Mutations in a nanobody modelled against an ArsC/Spx/MgsR family protein

The target is an ArsC/Spx/MgsR family protein from Lactococcus petauri.

Target sequence: MIKVYIRIGCTSCYNTIDWFEKYKIKIKIIDINDITKRDLITALSYTTNGTRDLVKQRNRVTNKSRNKLKLLNEMNFNEGLCYLKSNTDILRSPIVLDKEKIVVGYNRDELRMFLSPEYKKCIIH

Starting nanobody, numbered sequentially rather than by an antibody scheme: QVQLVESGGGLVQAEGSLRLSCLVSGDTSSIFAMGWYRQAPGKQREFVARIYGDGVTKYADSVRGRFTISKDNSKKTLYLQMGSLQPEDTAVYYCRLLSTDSYWGQGTQVTVSS

Modelled complex:
Amino acid sequence: MIKVYIRIGCTSCYNTIDWFEKYKIKIKIIDINDITKRDLITALSYTTNGTRDLVKQRNRVTNKSRNKLKLLNEMNFNEGLCYLKSNTDILRSPIVLDKEKIVVGYNRDELRMFLSPEYKKCIIH
Amino acid sequence: QVQLVESGGGLVQAEGSLRLSCLVSGDTSSIFAMGWYRQAPGKQREFVARIYGDGVTKYADSVRGRFTISKDNSKKTLYLQMGSLQPEDTAVYYCRLLSTDSYWGQGTQVTVSS
Repeated sequence: MIKVYIRIGCTSCYNTIDWFEKYKIKIKIIDINDITKRDLITALSYTTNGTRDLVKQRNRVTNKSRNKLKLLNEMNFNEGLCYLKSNTDILRSPIVLDKEKIVVGYNRDELRMFLSPEYKKCIIH
Repeated sequence: QVQLVESGGGLVQAEGSLRLSCLVSGDTSSIFAMGWYRQAPGKQREFVARIYGDGVTKYADSVRGRFTISKDNSKKTLYLQMGSLQPEDTAVYYCRLLSTDSYWGQGTQVTVSS
């Protein structure tokens, strides 16, 4: 099951949904503020740079969010995980997650990973 | 639980107009978007129009400029105003709610005679 974590008002989220609809790939759409601790752990396991890969860039956020990002940089894994769960506003959106891979943001090149033969077989029958 | 009931379908002449309605009942607090889809005989169900919670609309290229999606939150109703109808618009039209769980209506038939 492909989960797409979205935020209302997020153009990249809408473009990602449109991409999956265009290729007729079944997805589950979830409010990013409802992301579970289990799914955060799973998402982090697929990242190269841990929480940095899941959070907004400092130059693209409000002052409040910038302070949250600074605090996160000083945390260990367990502290950071709990912090993200309580501060979902600093997460990038969309987050596309399944049992094997992650795509963060609207990225057509990375989304092509979901055109694998496995997904093509499921779409057909 | 959420239920969707479409209405407003029927037979119409080419270049005519119809307005489809979708009455939404149940808990709508987690809705990200609402939309219309259609399925012609022998074809896969296809996207027609979507309206997101912030009011942003999206349309399939085949209907852009001819169809208008809107909603009335006080009546819990989604609308599709269809203008300049052509025979290729003939299909069963489905209402869909995009939430954590996706919900579909039963469909309403639209037939456009040549």

All structures and effects described here are predictions from a structural model and have not been verified by measurement.

1. Mutating aspartate 54 to glycine in the nanobody's CDR2 greatly reduces predicted binding. In the parent sequence, Asp54 lies against target Ile8 and Tyr14 and forms a hydrogen bond with that tyrosine. Glycine has no side chain to do either job and makes the loop more flexible, which may explain why the mutant cannot be placed reliably on the target. The parent sequence is kept.

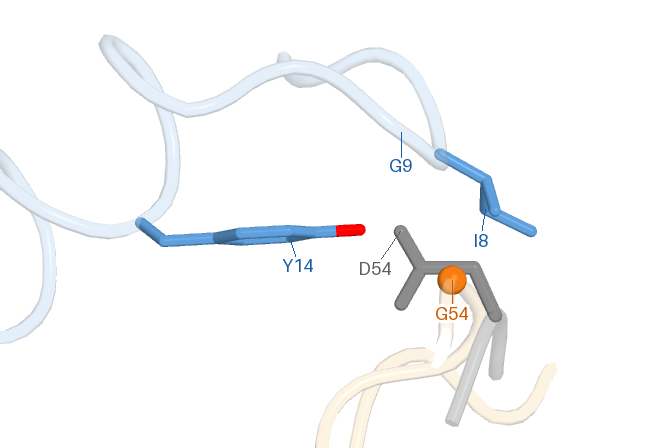
Aspartate 54 to glycine near target Ile8, Gly9 and Tyr14, with the old side chain in gray, the new residue in orange and the target in blue. Only one of the repeated predictions is pictured each time, with dashes for its possible hydrogen bonds; some don't hold up in repeat predictions, and the text doesn't count them.

2. Phenylalanine 32 to leucine in CDR1, together with aspartate 54 to methionine, is expected to hurt badly. The parent's Phe32 ring covers a largely hydrophobic target patch formed by Ile6, Ile8, Ile29, Ile30 and Asp31. Leucine offers less surface, while methionine lacks the carboxylate of Asp54. No dependable complex emerges, and either mutation could be responsible. Both are dropped.

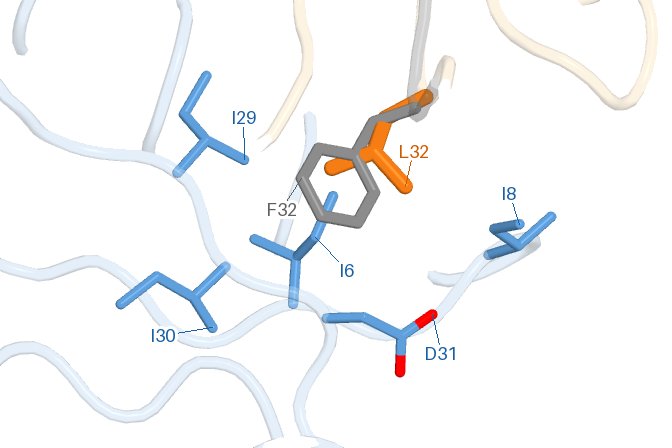
Phenylalanine 32 to leucine beside target Ile6, Ile8, Ile29, Ile30 and Asp31.

3. With methionine 34 to leucine in CDR1 and leucine 98 to methionine in CDR3, computed binding goes up. Residue 34 has no persistent target contact before or after. Leu98 rests on target Ile29, whereas the longer, more flexible Met98 only grazes Ile17 and Ile29. Elsewhere, nanobody Tyr52 gains a hydrogen bond to target Asp18. A subtle resettling of the loops may account for the gain, but neither mutation can be credited alone. This mutant becomes the parent sequence.

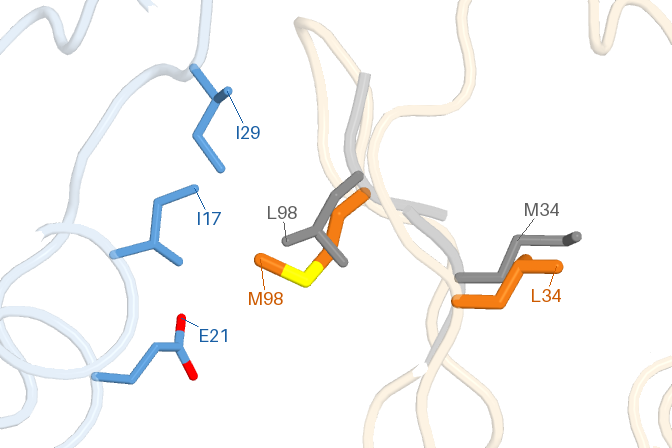
Leucine 98 to methionine and methionine 34 to leucine, shown with target Ile17, Glu21 and Ile29.

4. The aspartate 54 to glutamate mutant is expected to be a much weaker binder. The charge is preserved, yet the model finds no convincing binding mode. The extra methylene probably carries the carboxylate out of position for target Tyr14, suggesting that negative charge alone is not enough here. Asp54 is retained.

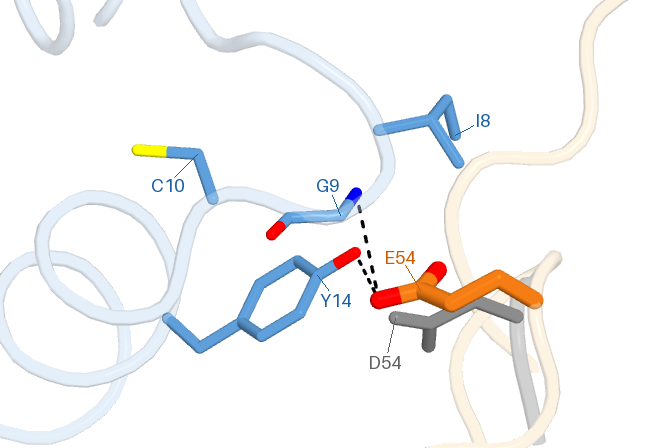
Aspartate 54 to glutamate near target Ile8, Gly9, Cys10 and Tyr14.

5. Changing tyrosine 52 to arginine in CDR2 reduces predicted binding. Tyr52 packs against Tyr14 and hydrogen-bonds to Asp18, both on a target helix. Arginine still meets Tyr14 but bonds instead to target Thr11 and the Gly9 backbone. Although nanobody Phe32, Asp54 and Met98 pick up contacts, Asp54 loses its hold on target Ile8 and its hydrogen bond to Tyr14, and nanobody Arg50 loses its salt bridge to target Glu21. The new interactions apparently do not repay these losses, and the parent sequence stands.

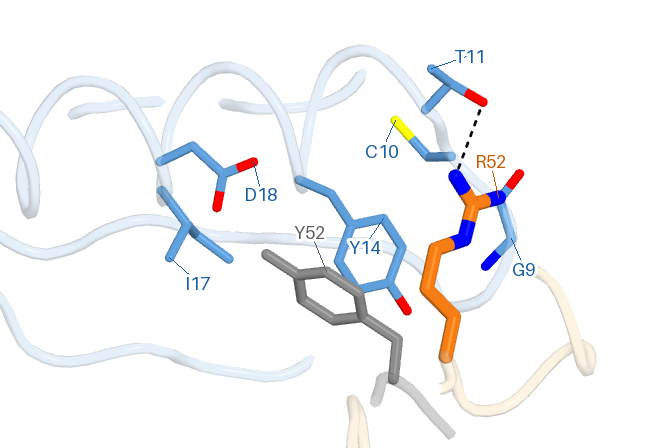
Tyrosine 52 to arginine among target Gly9, Cys10, Thr11, Tyr14, Ile17 and Asp18.

6. Tyrosine 52 to glutamate is also expected to hurt. Glu52 stays against target Tyr14 but makes no bond to Asp18, whose charge it shares, and the nanobody shifts. Its Tyr37 switches from target Glu21 to Asp18, while its Arg50 and Phe32 backbone gain contacts with Tyr14. As with arginine, the Arg50 bridge to target Glu21 and the Asp54 bond to target Tyr14 disappear. An aromatic ring at 52 may help hold these neighbors in register, and Tyr52 stays.

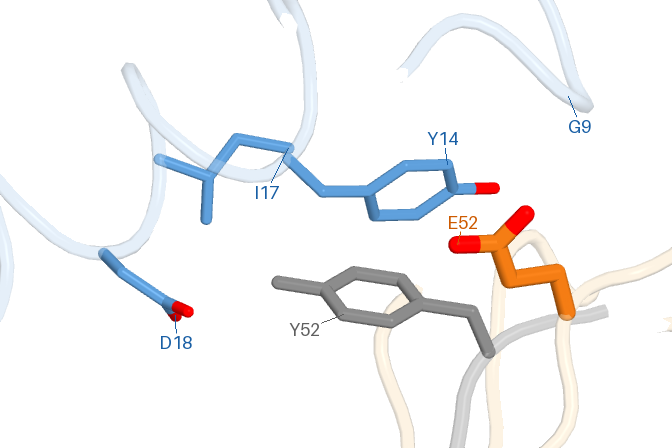
Tyrosine 52 to glutamate with target Gly9, Tyr14, Ile17 and Asp18.

7. On mutating arginine 50 to glutamine in CDR2, computed binding goes down sharply. Arg50 forms salt bridges with Asp18 and Glu21, about one turn apart on the target helix. The shorter, neutral glutamine makes no lasting contact. Nanobody Tyr37 also loses its bond to target Glu21, and Asp54 and Val56 no longer pack against target Tyr14. A new bridge from nanobody Asp101 to target Lys28 evidently cannot compensate. The mutation is discarded.

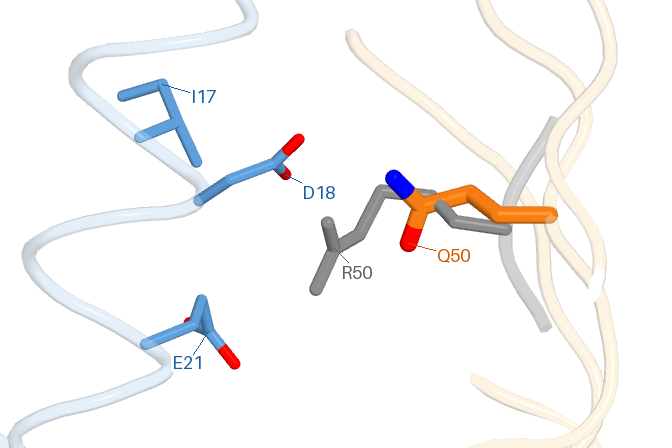
Arginine 50 to glutamine facing target Ile17, Asp18 and Glu21.

8. Arginine 50 to leucine greatly reduces predicted binding as well. The complex becomes too uncertain for contacts to be assigned. Leucine can offer neither charge nor hydrogen bonds to target Asp18 and Glu21. Together with the glutamine mutant, this suggests that the acidic pair needs a long, positive partner, and Arg50 is kept.

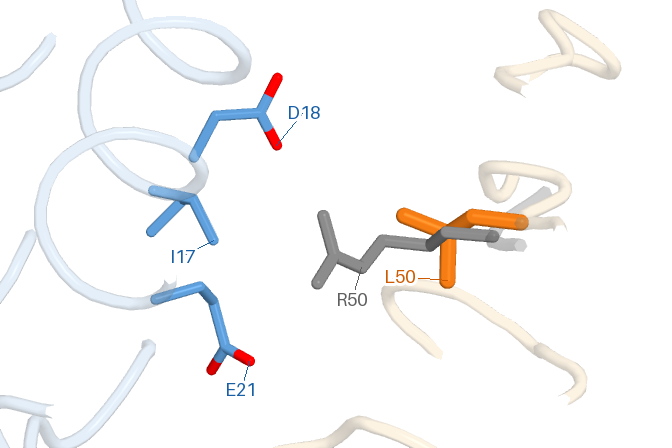
Arginine 50 to leucine facing target Ile17, Asp18 and Glu21.

9. Glycine 53 to aspartate in CDR2 leaves predicted binding essentially unchanged. Both residues only brush target Ile8. Nanobody Asp54 gains a hydrogen bond to the target Gly9 backbone, while Tyr52 loses its bond to target Asp18, perhaps an even trade. There seems to be room for a side chain here, though a carboxylate has little to offer an isoleucine. The mutation is not carried forward.

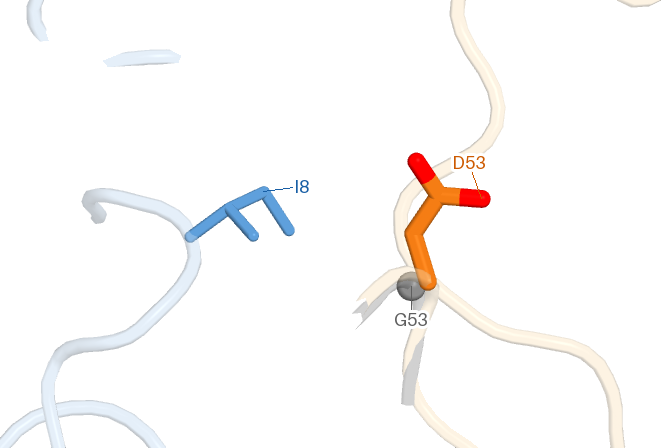
Glycine 53 to aspartate next to target Ile8.

10. The aspartate 54 to threonine mutant is expected to be a far weaker binder. It has no well-defined position on the target. Threonine can form hydrogen bonds, but it is neutral and branched close to the backbone, and probably cannot reproduce the fit of aspartate against target Ile8 and Tyr14. The parent sequence remains.

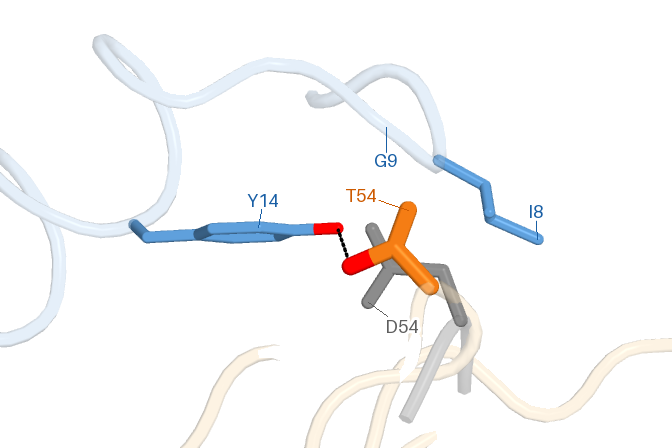
Aspartate 54 to threonine near target Ile8, Gly9 and Tyr14.

11. Combining valine 56 to glycine with lysine 58 to asparagine, both in CDR2, lowers computed binding. Gly56 gives up the valine's packing against target Tyr14, and Asn58 exchanges a salt bridge with target Asp18 for a glancing contact with Thr11. The nanobody moves, bringing its Ala33 onto target Tyr14 and its Tyr37 onto Asp18. Its Tyr37 and Arg50 lose their bonds to target Glu21, and Tyr52 loses its bond to Asp18. The effects of the two mutations cannot be separated, and neither is kept.

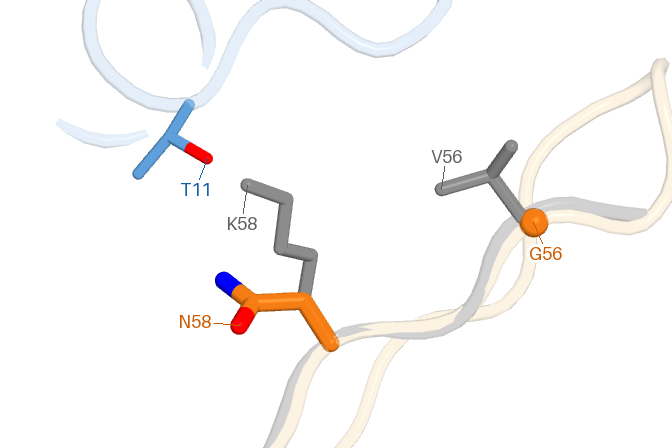
Lysine 58 to asparagine and valine 56 to glycine with target Thr11, the old nanobody superimposed on the new pose.

12. Threonine 100 to isoleucine in CDR3 is expected to hurt considerably. Thr100 sits lightly against Lys28 and Ile29 on a target strand. Isoleucine packs more fully, against Lys28 and Ile30, and nanobody Asp101 gains a salt bridge to target Lys28. These contacts look favorable and do not explain the result. Thr100 is retained.

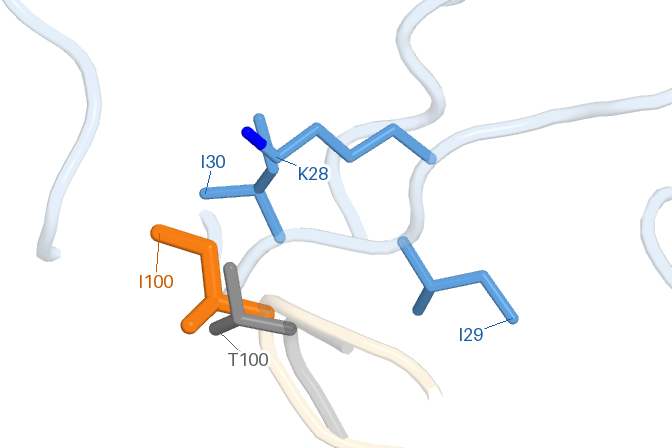
Threonine 100 to isoleucine beside target Lys28, Ile29 and Ile30.

13. For phenylalanine 32 to tyrosine, predicted binding is greatly reduced. The ring still meets target Ile6, Ile29, Ile30 and Asp31 and gains a hydrogen bond to the Asp31 backbone, but it loses Ile8. Accommodating a hydroxyl in this hydrophobic patch may displace the ring and cost more than the new bond returns. Phe32 stays.

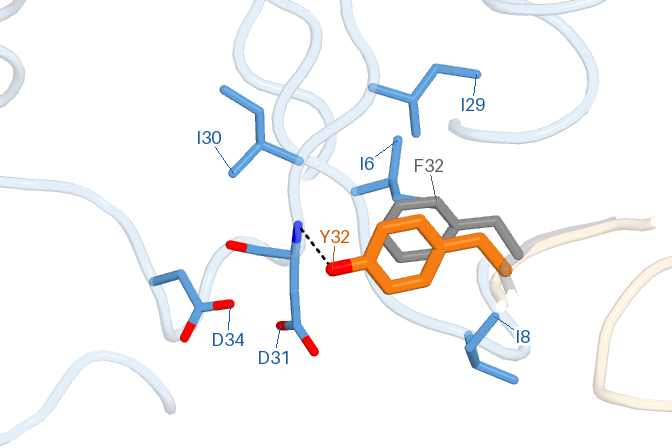
Phenylalanine 32 to tyrosine with target Ile6, Ile8, Ile29, Ile30, Asp31 and Asp34.

14. Glycine 53 to alanine is expected to help. Where glycine scarcely reaches target Ile8, the added methyl group packs against it, and the other contacts are preserved. Aspartate brought no gain at this position, so the benefit probably comes from a small nonpolar group meeting a nonpolar surface. Ala53 joins the parent sequence.

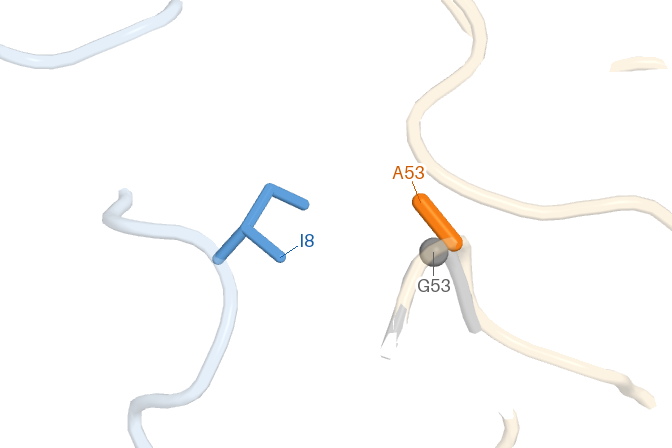
Glycine 53 to alanine next to target Ile8.

15. With tyrosine 52 to phenylalanine and aspartate 54 to asparagine, computed binding goes down steeply. No trustworthy arrangement of the two proteins is obtained. Phenylalanine lacks the hydroxyl that bonds to target Asp18, and asparagine removes the charge beside target Tyr14. The earlier results at 54 make asparagine a plausible cause, although this pair cannot establish that. Both mutations are dropped.

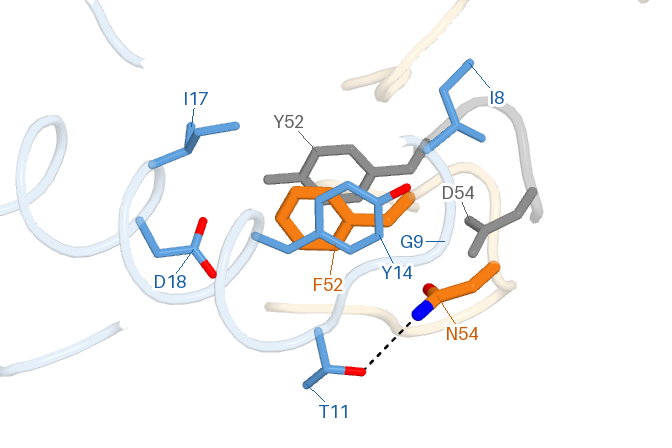
Aspartate 54 to asparagine and tyrosine 52 to phenylalanine with target Ile8, Gly9, Thr11, Tyr14, Ile17 and Asp18.

16. The mutant carrying tyrosine 52 to aspartate and, in CDR3, aspartate 101 to glutamate is expected to be a much weaker binder. It too lacks a reliable modelled complex. Asp52 removes the ring that lies on target Tyr14 and puts negative charge near target Asp18, while the parent's Asp101 only skims target Lys28. Position 52 is thus the likelier cause, though it is not isolated here. The parent sequence is kept.

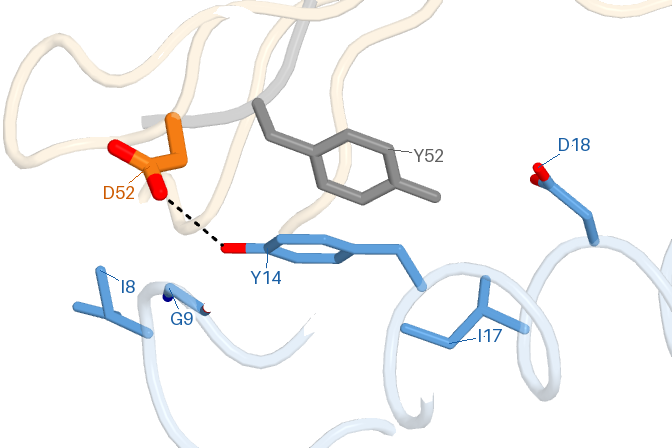
Tyrosine 52 to aspartate near target Ile8, Gly9, Tyr14, Ile17 and Asp18.

17. Mutating tyrosine 52 to tryptophan improves predicted binding. The hydrogen bond to target Asp18 is lost, but the larger ring packs against both Tyr14 and Ile17 of the target. Nanobody Asp54 adds a bond to the target Gly9 backbone, and Thr100 settles against target Lys28. Aromatic coverage of the helix therefore seems to matter more than the tyrosine hydroxyl. Trp52 is carried forward.

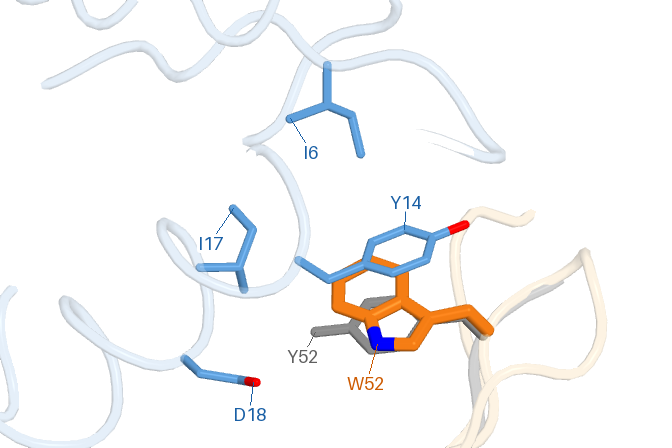
Tyrosine 52 to tryptophan with target Ile6, Tyr14, Ile17 and Asp18.

The best design is mutant 17, which differs from the start by Leu34, Trp52, Ala53 and Met98. Its interface is modelled with confidence, and it is expected to be a much stronger binder than the starting nanobody.

Final sequence: QVQLVESGGGLVQAEGSLRLSCLVSGDTSSIFALGWYRQAPGKQREFVARIWADGVTKYADSVRGRFTISKDNSKKTLYLQMGSLQPEDTAVYYCRLMSTDSYWGQGTQVTVSS

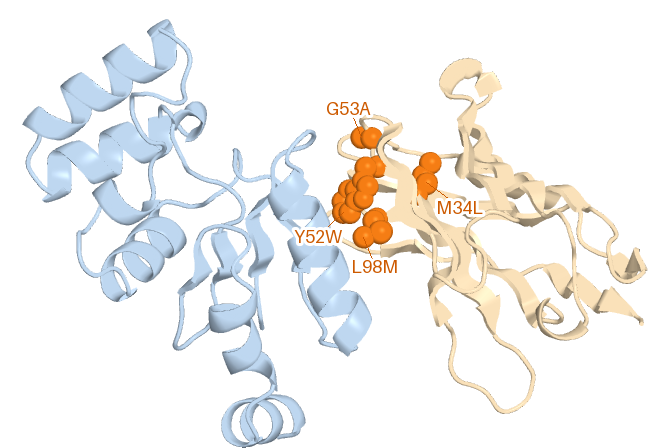
The whole final complex, with the target in pale blue, the nanobody in pale orange and the side chains that differ from the start as orange spheres.

Against this target, the predictions favor hydrophobic packing combined with precisely placed charges. The isoleucine-rich target patch is best met by phenylalanine at nanobody position 32, with a small nonpolar alanine at 53 against target Ile8. Around target Tyr14, they favor a large aromatic at 52 that also reaches Ile17, aspartate specifically at 54, and the existing valine at 56. The acidic face of the target helix calls for arginine at 50, bridging Asp18 and Glu21. Nanobody Tyr37 and Arg96, neither of which was varied, also engage target Glu21, and Lys58 lies against target Asp18. Threonine is preferred to isoleucine at 100, and Leu34 and Met98 are supported only as a pair.

The predictions argue against replacing Asp54 even conservatively, neutralizing position 50, putting a charge at 52, adding a hydroxyl at 32, or giving up Val56 and Lys58 together. Extra contacts alone are a poor guide, since several mutants gain a hydrogen bond or salt bridge and are still expected to bind more weakly.